# Reading an Interface: A Minibinder Against a Pseudomonadota Transposase

The target is a transposase from Pseudomonadota; the sequence used may be only one domain of it. The binder is a 77-residue minibinder built from three helices. Nothing here was measured at the bench: the structures and the effects of every mutation alike are computed by a predictive model.

Target sequence: MTEFTPRLFATDAEIVHLGEGLLACSLAKEEWTHEAHLAACLYLVAERPDVDVDAEIAGLISRFNESVGGVNDDKGGYHDTITRAYVAGVRLFLAQTGETGLVERVNGLLRSRVGRRDWPLGFYSRELLFSVPARRGFVPPDRAPLPLGADESAC

Starting design: MKKLNLTEEEKILADMIRERAEEIAGVELSDEDVEIILVAYYTELSQMPRNPSPEEKEEILEEAISEQLQRKREELQ

A model of the two together, with the target as the first chain:
Amino acid sequence: MTEFTPRLFATDAEIVHLGEGLLACSLAKEEWTHEAHLAACLYLVAERPDVDVDAEIAGLISRFNESVGGVNDDKGGYHDTITRAYVAGVRLFLAQTGETGLVERVNGLLRSRVGRRDWPLGFYSRELLFSVPARRGFVPPDRAPLPLGADESAC
Amino acid sequence: MKKLNLTEEEKILADMIRERAEEIAGVELSDEDVEIILVAYYTELSQMPRNPSPEEKEEILEEAISEQLQRKREELQ
């Protein structure tokens, strides 16, 4: 019997492992799930203020992809617009959450709208989101502004 | 923008998605549900380090379908 089971984390140590492992480029391919991506992103934003996530996240993920035998090109690997949409969502979640524990915040994020694999659809049409320019760099949203002025379209 | 405009590949996937949702849960998916599932599928594919195998693609699609079905079940109470 196979049922969908949400993939939540049990311990702070799991989150630290993912975030520090991304920084050290030491993670295995199998560890880099959607949930791990969000966990590492939240960790960096919340627990590593010395890391300039906006400046560094592209390099961190790109190096990870290459280290596990992947390539970063027009069809696979690092996606800049998707990545930055999730960073914006992580920052929004952290600004609003009442949770203070690390794993609790990550699991709260994963249960929130930001944790959905379709989070970017709120801001981008499918066509724009999966275009080559959106992968190669950040493009402004065509549906709604990103939270907290992340797309410079604060109104 | 509100209309679900699908490419030929997306039409094939949408048909598969609707059939699978009926098989799993007896649920008829709205156009909105189908778009959410398509984006979830392509978002995960877009972030993979290398070309996924057919088996990996099938797993990703199945997870996207199951996640949306669970969400709909929770909304219906």

In the predicted complex, helix 2 of the binder lies at the center of the contact. Its Val39 sits among target residues Asp118, Leu121, Arg126 and Phe130, while Glu35 forms salt bridges with target Arg126 and Arg143. Nearby, Glu44 pairs with target Arg117, and the side chain of Thr43 hydrogen-bonds to that arginine's backbone. At the end of helix 2, a loop places Pro49 against target Asn65 and Val68, and Arg50 beside target Lys29. Helix 3 adds an outer edge, where Ser66, Glu67 and Gln70 touch target Phe4. Helix 1 contributes Glu10, which pairs with target Arg126.

Each candidate below is compared with the parent sequence, meaning the best design so far.

## Trial 1: V39I

Val39 sits in the middle of helix 2, facing the target. Does one extra carbon on this side chain help or hurt?

Result: V39I is predicted to be strongly deleterious, and the parent sequence stays as it is. Val39 packs on target Asp118, Leu121, Arg126 and Phe130. With Ile39 the model no longer settles on a reliable complex, so there are no new contacts to compare. The larger side chain may be more than this enclosed spot can hold, though that is an inference from size alone.

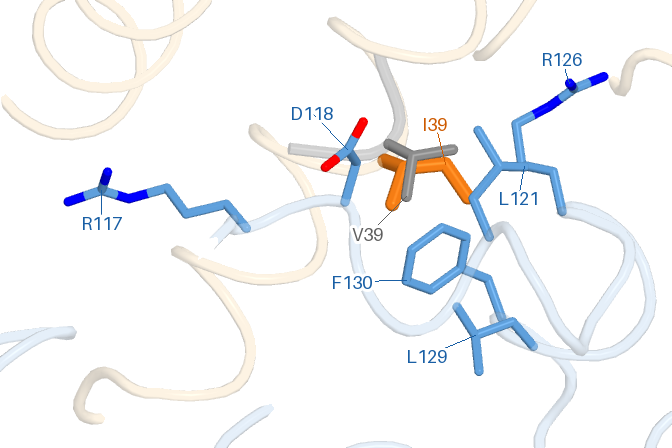
V39I in close-up, with the old side chain in gray, the new one in orange and target residues Asp118, Leu121, Arg126 and Phe130 among those in blue. Dashes in these pictures mark polar contacts in a single prediction; only those that persist from model to model count as bonds in the text.

## Trial 2: S46A

Ser46 lies near the end of helix 2. What changes if its hydroxyl group is removed?

Result: S46A is predicted to be neutral, so Ser46 remains. The hydrogen bond from residue 46 to target Arg135 is made by the binder's backbone, and it survives the mutation. Ala46 also packs on target His79. The likely reason for the small effect is that the serine hydroxyl has no contact of its own to lose.

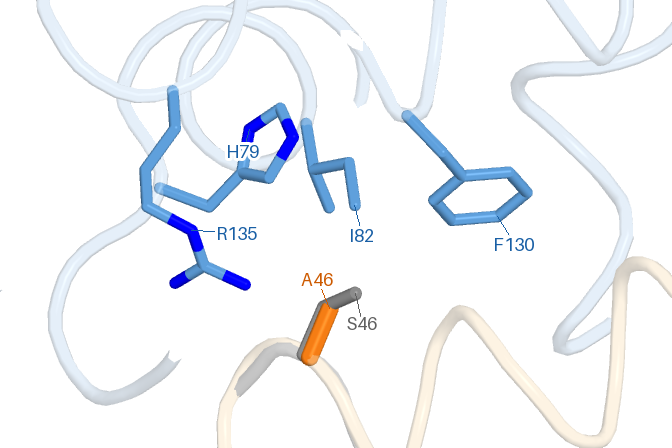
S46A in close-up, with target residues His79, Ile82, Phe130 and Arg135.

## Trial 3: Q47F

Gln47 is on the last turn of helix 2. Is a large aromatic ring an improvement over a polar side chain here?

Result: Q47F comes out level with the parent sequence in the prediction and is not carried forward. Gln47 packs only on target Ile82, whereas Phe47 reaches His34, His37, Ile82 and Tyr86. Elsewhere, the backbone hydrogen bonds from Ser46 to target Arg135 and from Met48 to target Gly77 disappear. The added aromatic packing is probably offset by these losses.

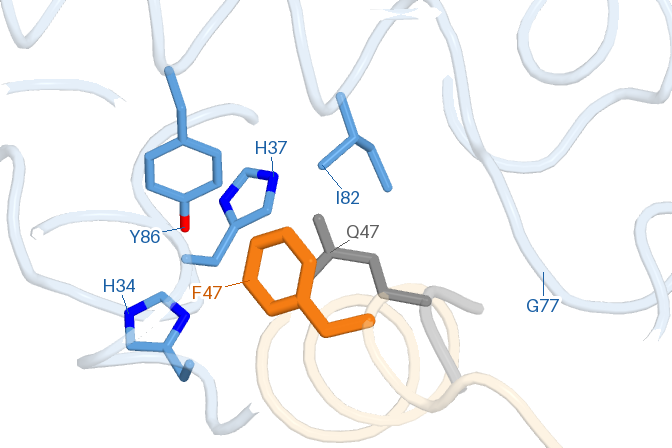
Q47F in close-up, with target residues His34, His37, Gly77, Ile82 and Tyr86.

## Trial 4: Q47F + I65T

This candidate pairs the phenylalanine at position 47 with a change in helix 3, where Ile65 becomes threonine. How does the pair fare?

Result: The pair is predicted to be neutral, and neither mutation is kept. Phe47 packs on target His34, His37 and Tyr86, while the same two backbone hydrogen bonds, from Ser46 and Met48, are lost. Position 65 has no steady contact with the target before or after. The balance at the interface therefore looks much like that of Q47F alone, with gains and losses that plausibly cancel.

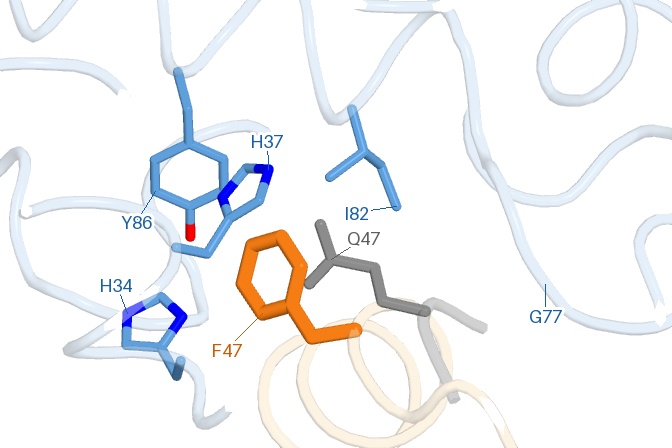
The Q47F mutation of this candidate in close-up, with target residues His34, His37, Gly77, Ile82 and Tyr86.

## Trial 5: E35L + P49K

Glu35 is on the target-facing side of helix 2, and Pro49 is in the loop that follows. What if the first becomes greasy and the second becomes charged?

Result: This candidate falls far behind in the prediction, and both original residues stay. Glu35 packs on target Leu121 and forms salt bridges with Arg126 and Arg143; Pro49 packs on Asn65 and Val68 and shares a backbone hydrogen bond with Val71. The model gives no dependable complex for the double mutant. Losing a negative charge between two arginines could contribute, but the trial cannot divide the blame between the two mutations.

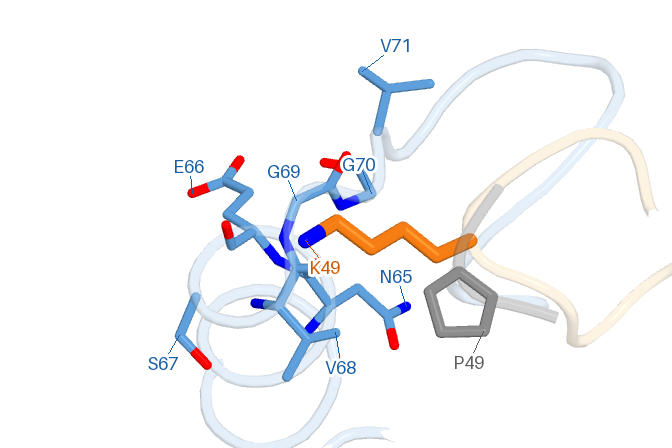
P49K in close-up, the variant laid onto the earlier design's pose, with target residues including Asn65, Val68, Gly69, Gly70 and Val71.

## Trial 6: A40M

Ala40 follows Val39 on helix 2. Can a long, flexible, nonpolar side chain do more here than a single methyl group?

Result: A40M is predicted to be beneficial and becomes part of the parent sequence. Ala40 packs on target Arg117 alone; Met40 covers both Arg117 and Asp118. Gln47 also shifts, losing Ile82 but packing on target His34 and His37 and hydrogen-bonding to His34. Some contacts go, including the backbone hydrogen bond from Ser46 to Arg135. The longer side chain's greater coverage is a reasonable explanation for the gain.

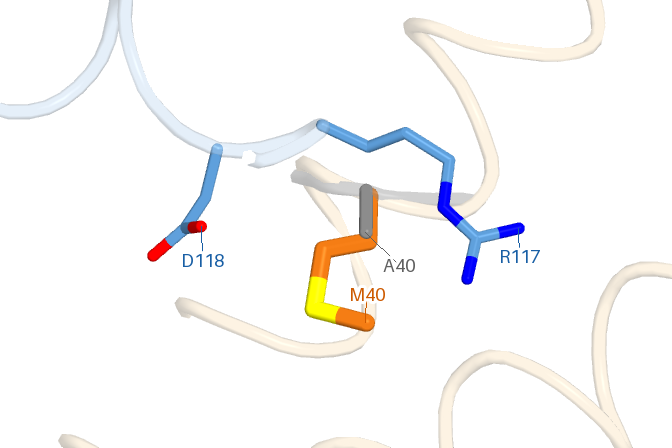
A40M in close-up, with target residues Arg117 and Asp118.

## Trial 7: E63D

Glu63 is on helix 3. Does it matter if the same negative charge sits on a shorter side chain?

Result: E63D is predicted to be neutral, and Glu63 stays. In the parent sequence Glu63 forms salt bridges with target Arg7 and Arg117. Asp63 makes neither; it packs on target Phe4, and its backbone hydrogen-bonds to Arg117. The side chain of Ser66 also gains a hydrogen bond to the backbone of target Thr2, while Gln47 stops packing on His37. The new contacts may make up for the lost charge pairs.

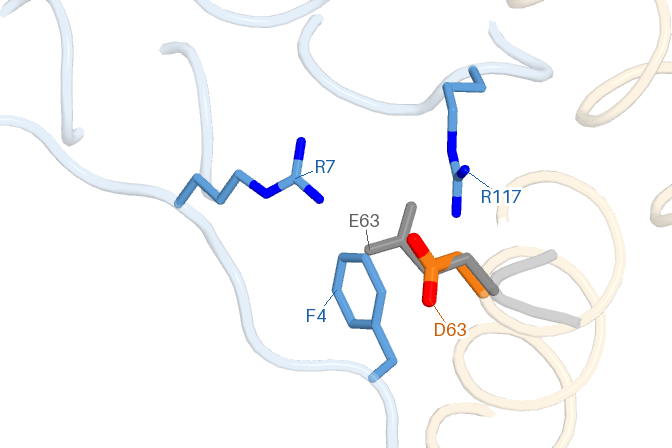
E63D in close-up, with target residues Phe4, Arg7 and Arg117.

## Trial 8: Q47H + P49S

Both mutations fall where helix 2 runs into the loop: glutamine to histidine, and proline to serine. Is the combination tolerated?

Result: The combination is predicted to be deleterious, so the parent sequence is unchanged. His47 keeps everything Gln47 has, namely packing on target His34 and His37 and a hydrogen bond to His34. Pro49 packs on target Phe64, Asn65 and Val68, but the smaller, more polar Ser49 loses Val68. That loss hints at position 49 as the source of the trouble, without proving it.

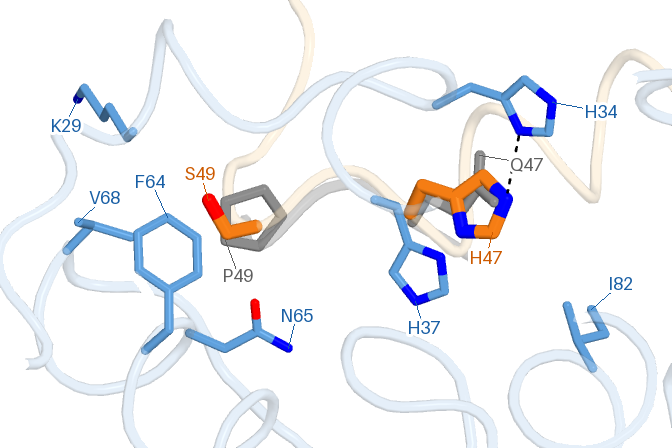
Q47H and P49S in close-up, with target residues including His34, His37, Phe64, Asn65 and Val68.

## Trial 9: L4V + R71H

Leu4 is in the loop before helix 1, and Arg71 is toward the end of helix 3. What do a trimmed side chain and a histidine do in these places?

Result: The candidate comes out behind in the prediction, and neither mutation is adopted. Arg71 packs on target Arg116 and forms a salt bridge with Asp118; His71 keeps only the packing. Glu67 gains a salt bridge with Arg116, yet the total is still worse. Residue 4 grazes target Arg126 in either form. The lost charge pair is the clearest change, though the two mutations were not separated.

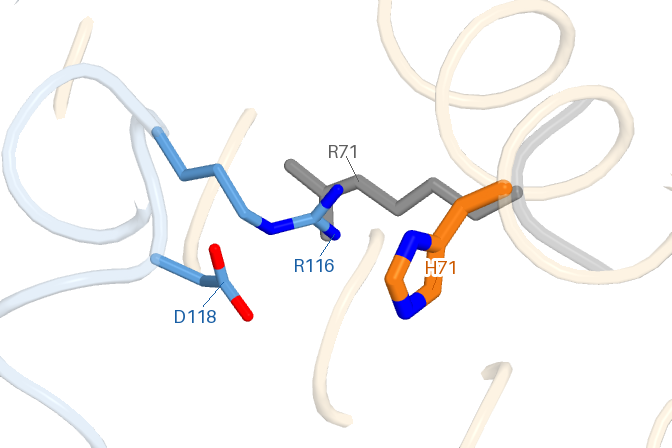
R71H in close-up, with target residues Arg116 and Asp118.

## Trial 10: R50T

Arg50 is in the loop after helix 2. Is a small, uncharged side chain better or worse in its place?

Result: R50T is predicted to be beneficial and joins A40M in the parent sequence. Arg50 packs on target Lys29, which puts two positive charges close together. Thr50 instead packs on target Val68, Gly69 and Gly70, and neighboring Pro49 now touches Trp32. Relief from the like-charge pairing, along with the new packing, probably accounts for the improvement.

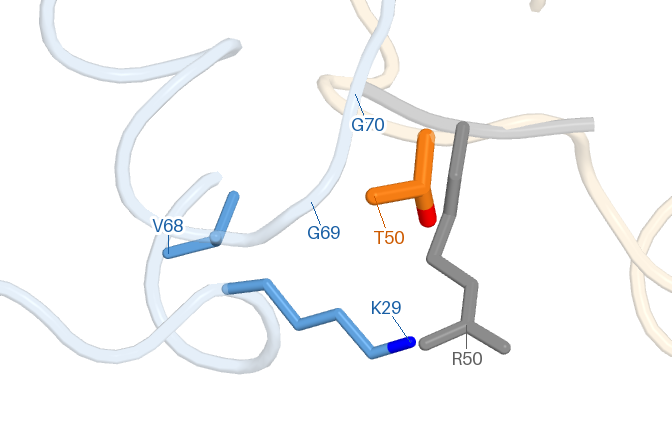
R50T in close-up, with target residues Lys29, Val68, Gly69 and Gly70.

## Trial 11: T43V

Thr43 faces the target from helix 2. Valine has nearly the same shape but no hydroxyl. Does the swap matter?

Result: T43V is predicted to be neutral, and Thr43 is retained. The threonine side chain hydrogen-bonds to the backbone of target Arg117, and valine cannot. In exchange, Val43 adds packing on target Ile82 and Pro120 to the existing packing on Tyr86 and Arg117. Extra nonpolar contact seems to pay for the missing hydrogen bond.

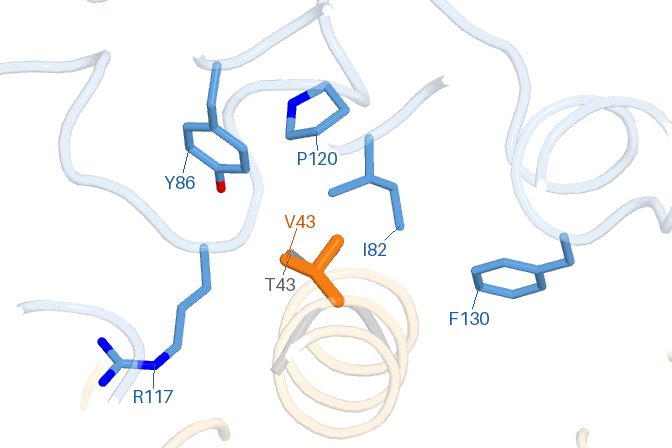
T43V in close-up, with target residues Ile82, Tyr86, Arg117, Pro120 and Phe130.

## Trial 12: M40H

Position 40 of the parent sequence now holds methionine. How does histidine, which is shorter and more polar, compare?

Result: M40H comes out behind in the prediction, so Met40 stays. His40 still packs on target Arg117 but loses Asp118. Other contacts go as well: the salt bridges from Glu67 to Arg117 and from Arg71 to Asp118, and the packing of Pro49 on Trp32. The histidine probably covers this patch less well than the longer methionine.

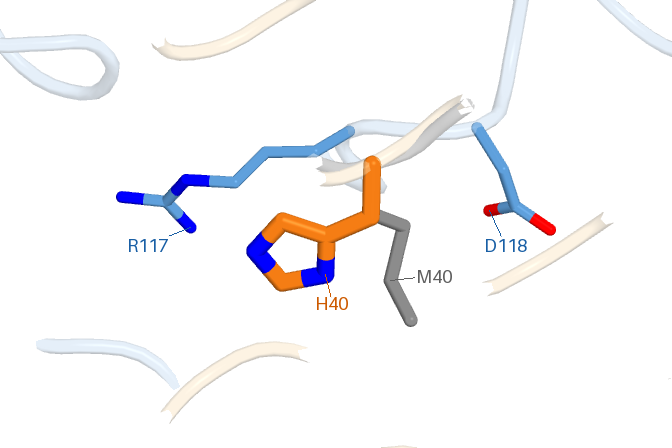
M40H in close-up, with target residues Arg117 and Asp118.

## Trial 13: E63A + Q70R

Both mutations are on helix 3. One removes a charge at position 63, and the other adds one at position 70. What is the net effect?

Result: The pair is predicted to be beneficial, and both mutations enter the parent sequence. Glu63 gives up its salt bridges with target Arg7 and Arg117, while Ala63 packs on Thr2, Glu3 and Phe4. Met40 and Glu44 also come to pack on Phe4. Arg70 only grazes target Thr5, much as Gln70 only grazed Phe4. Closer packing around Phe4 may explain the gain, but the share owed to each mutation is unknown.

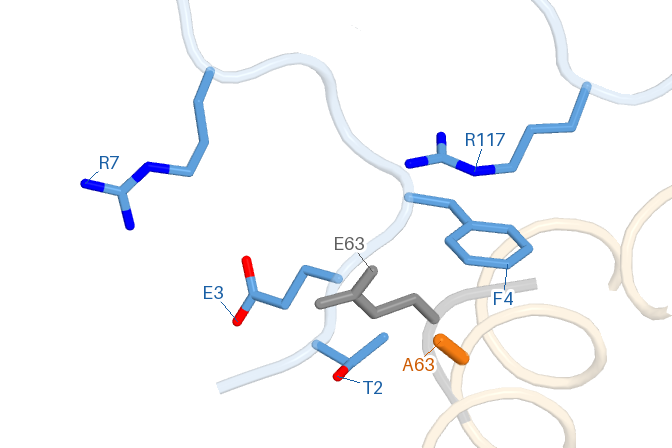
E63A in close-up, with target residues Thr2, Glu3, Phe4, Arg7 and Arg117.

## Trial 14: I36N

Ile36 is near the start of helix 2. Can a polar side chain replace it?

Result: I36N is predicted to be deleterious, and Ile36 remains. Ile36 packs on target Asp118. Asn36 makes only marginal contact with Asp118 and Leu121. The shorter, polar side chain appears to give up nonpolar packing without a hydrogen bond to the target in return.

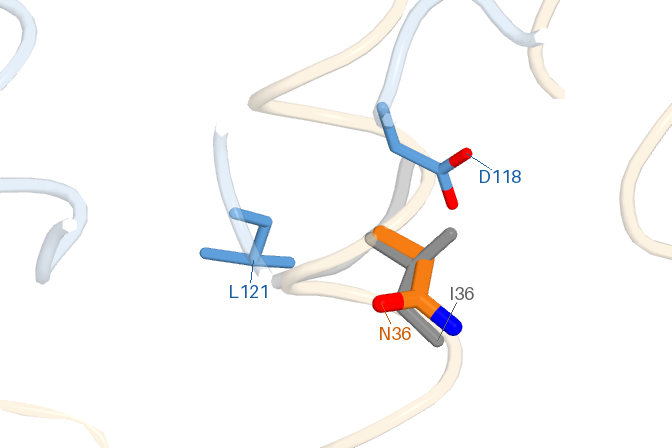
I36N in close-up, with target residues Asp118 and Leu121.

## Trial 15: K2S

Lys2 is in the loop at the start of the binder. Is its positive charge worth having?

Result: K2S is predicted to be neutral, and the lysine stays. Lys2 lies near target Arg143, a like-charge pairing that might be expected to cost something. Ser2 has no steady contact with the target, and removing the charge brings no gain. The lysine's influence is probably weak at this edge of the interface.

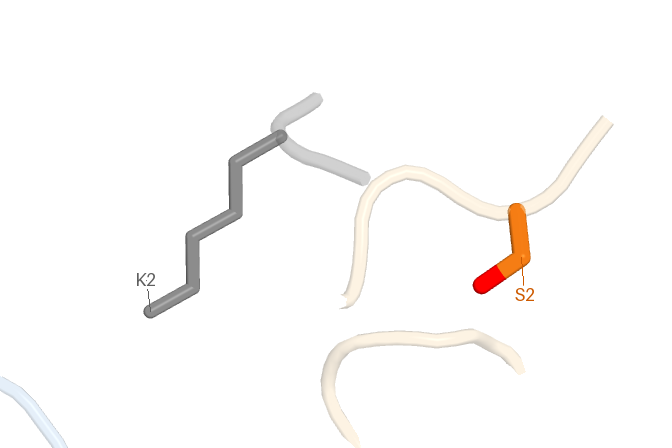
K2S in close-up, the old binder laid onto the new pose, with no target residue near enough to be drawn.

## Trial 16: E44L + E59W

Glu44 is on helix 2 and Glu59 is on helix 3. Do two large nonpolar side chains outperform two acidic ones?

Result: The candidate is predicted to be deleterious, and both glutamates stay. Glu44 packs on target Phe4 and Arg117 and forms a salt bridge with Arg117. Leu44 keeps that packing and adds His34, but it has no charge to offer the arginine. Trp59 packs on target Thr2, while Ala63 loses its contact there. The missing salt bridge is a plausible cause, although E59W may share responsibility.

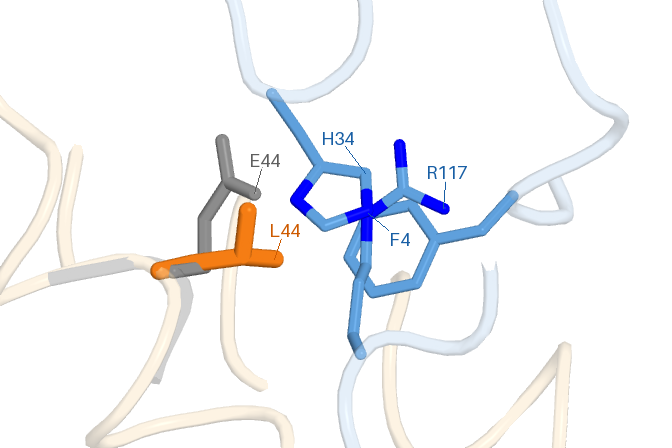
E44L in close-up, with target residues Phe4, His34 and Arg117.

## Trial 17: E44Y

Here position 44 changes alone, from glutamate to tyrosine. Can an aromatic ring stand in for the acid?

Result: E44Y comes out behind in the prediction, and Glu44 is kept. Tyr44 packs on target Thr2, Phe4 and Arg117, one residue more than before, but the salt bridge with Arg117 is gone. Contacts from Thr43 to Tyr86, from the backbone of Gln47 to His37, and from Ala63 to Glu3 are also lost. Added packing does not seem to replace the negative charge.

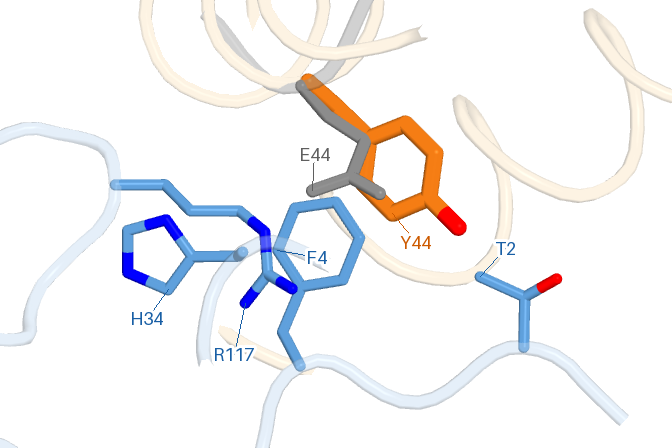
E44Y in close-up, with target residues Thr2, Phe4, His34 and Arg117.

## Trial 18: E10Y + M40F

Glu10 is on helix 1 and Met40 is on helix 2. What happens when both become aromatic?

Result: The double mutant falls far behind in the prediction, and the parent sequence is unchanged. Tyr10 still packs on target Arg126 but loses the salt bridge. Phe40 keeps Phe4 and Arg117 and loses Asp118. Around Arg126, the backbone hydrogen bond from Asn5 and the salt bridge from Glu35 vanish too. Weaker charge pairing at Arg126 is a likely factor, but the two mutations cannot be told apart.

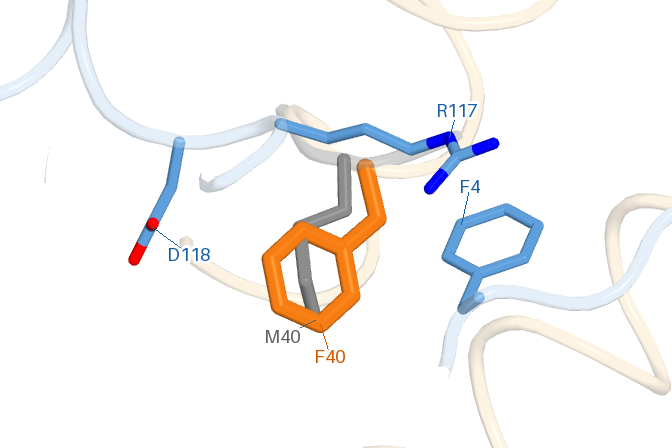
M40F in close-up, with target residues Phe4, Arg117 and Asp118.

## Trial 19: K11R

Lys11 is on helix 1. Does exchanging one positive side chain for another have any effect?

Result: K11R is predicted to be neutral, and Lys11 stays. Neither side chain makes a steady contact with the target, and the charge is the same. A position away from the interface, changed this conservatively, would be expected to matter little.

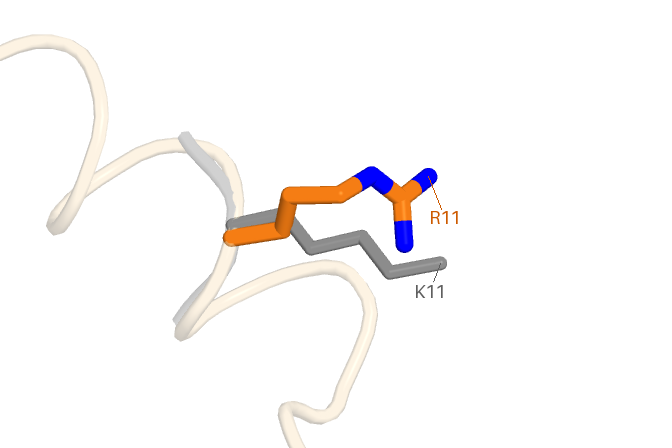
K11R in close-up, with no target residue near enough to be drawn.

## The final design

The best design carries A40M, R50T, E63A and Q70R. It is predicted to be far ahead of the starting design, with a confidently modelled interface.

Final design: MKKLNLTEEEKILADMIRERAEEIAGVELSDEDVEIILVMYYTELSQMPTNPSPEEKEEILEAAISEQLRRKREELQ

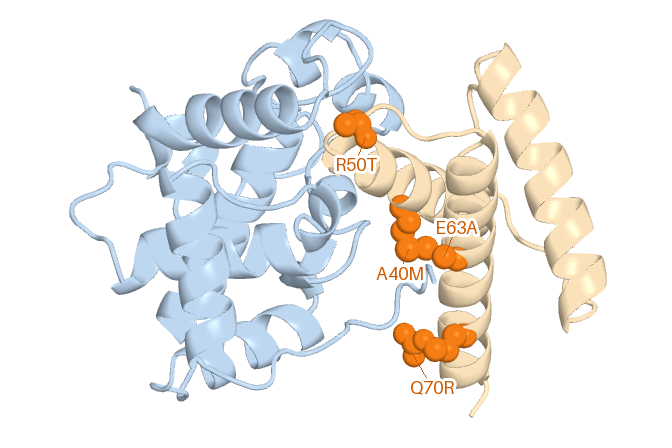
The whole final complex, with the target in pale blue, the binder in pale orange and the side chains that differ from the start as orange spheres.

## What this target wants from a binder

The predictions favor a helix that presents compact nonpolar side chains flanked by acids. At the center, Val39 fits where isoleucine does not, and Ile36 is preferred to asparagine. Position 40 favors methionine over alanine or histidine for covering target Arg117 and Asp118; phenylalanine was seen only alongside E10Y, so its own effect is unknown.

The target's arginines call for negative charge. Glu44, facing Arg117, has the clearest support, since tyrosine alone is predicted to be worse despite more packing. Glu35 and Glu10, near Arg126, look valuable too, but each was changed only in a pair. The same caution applies to Arg71, which pairs with target Asp118.

In the loop, a small uncharged residue at position 50 is favored over an arginine beside target Lys29. Proline at 49 looks worth keeping, as both candidates that replaced it fell behind, each with a second mutation. Near target Phe4, alanine at 63 is favored in combination with Q70R, while aspartate is neutral.

Some positions are forgiving: S46A, T43V, K2S and K11R change little, and Q47F is neutral in the starting background. The predictions advise against enlarging residue 39, placing a polar side chain at 36, giving up the acid at 44 for extra packing, or setting a positive charge against Lys29.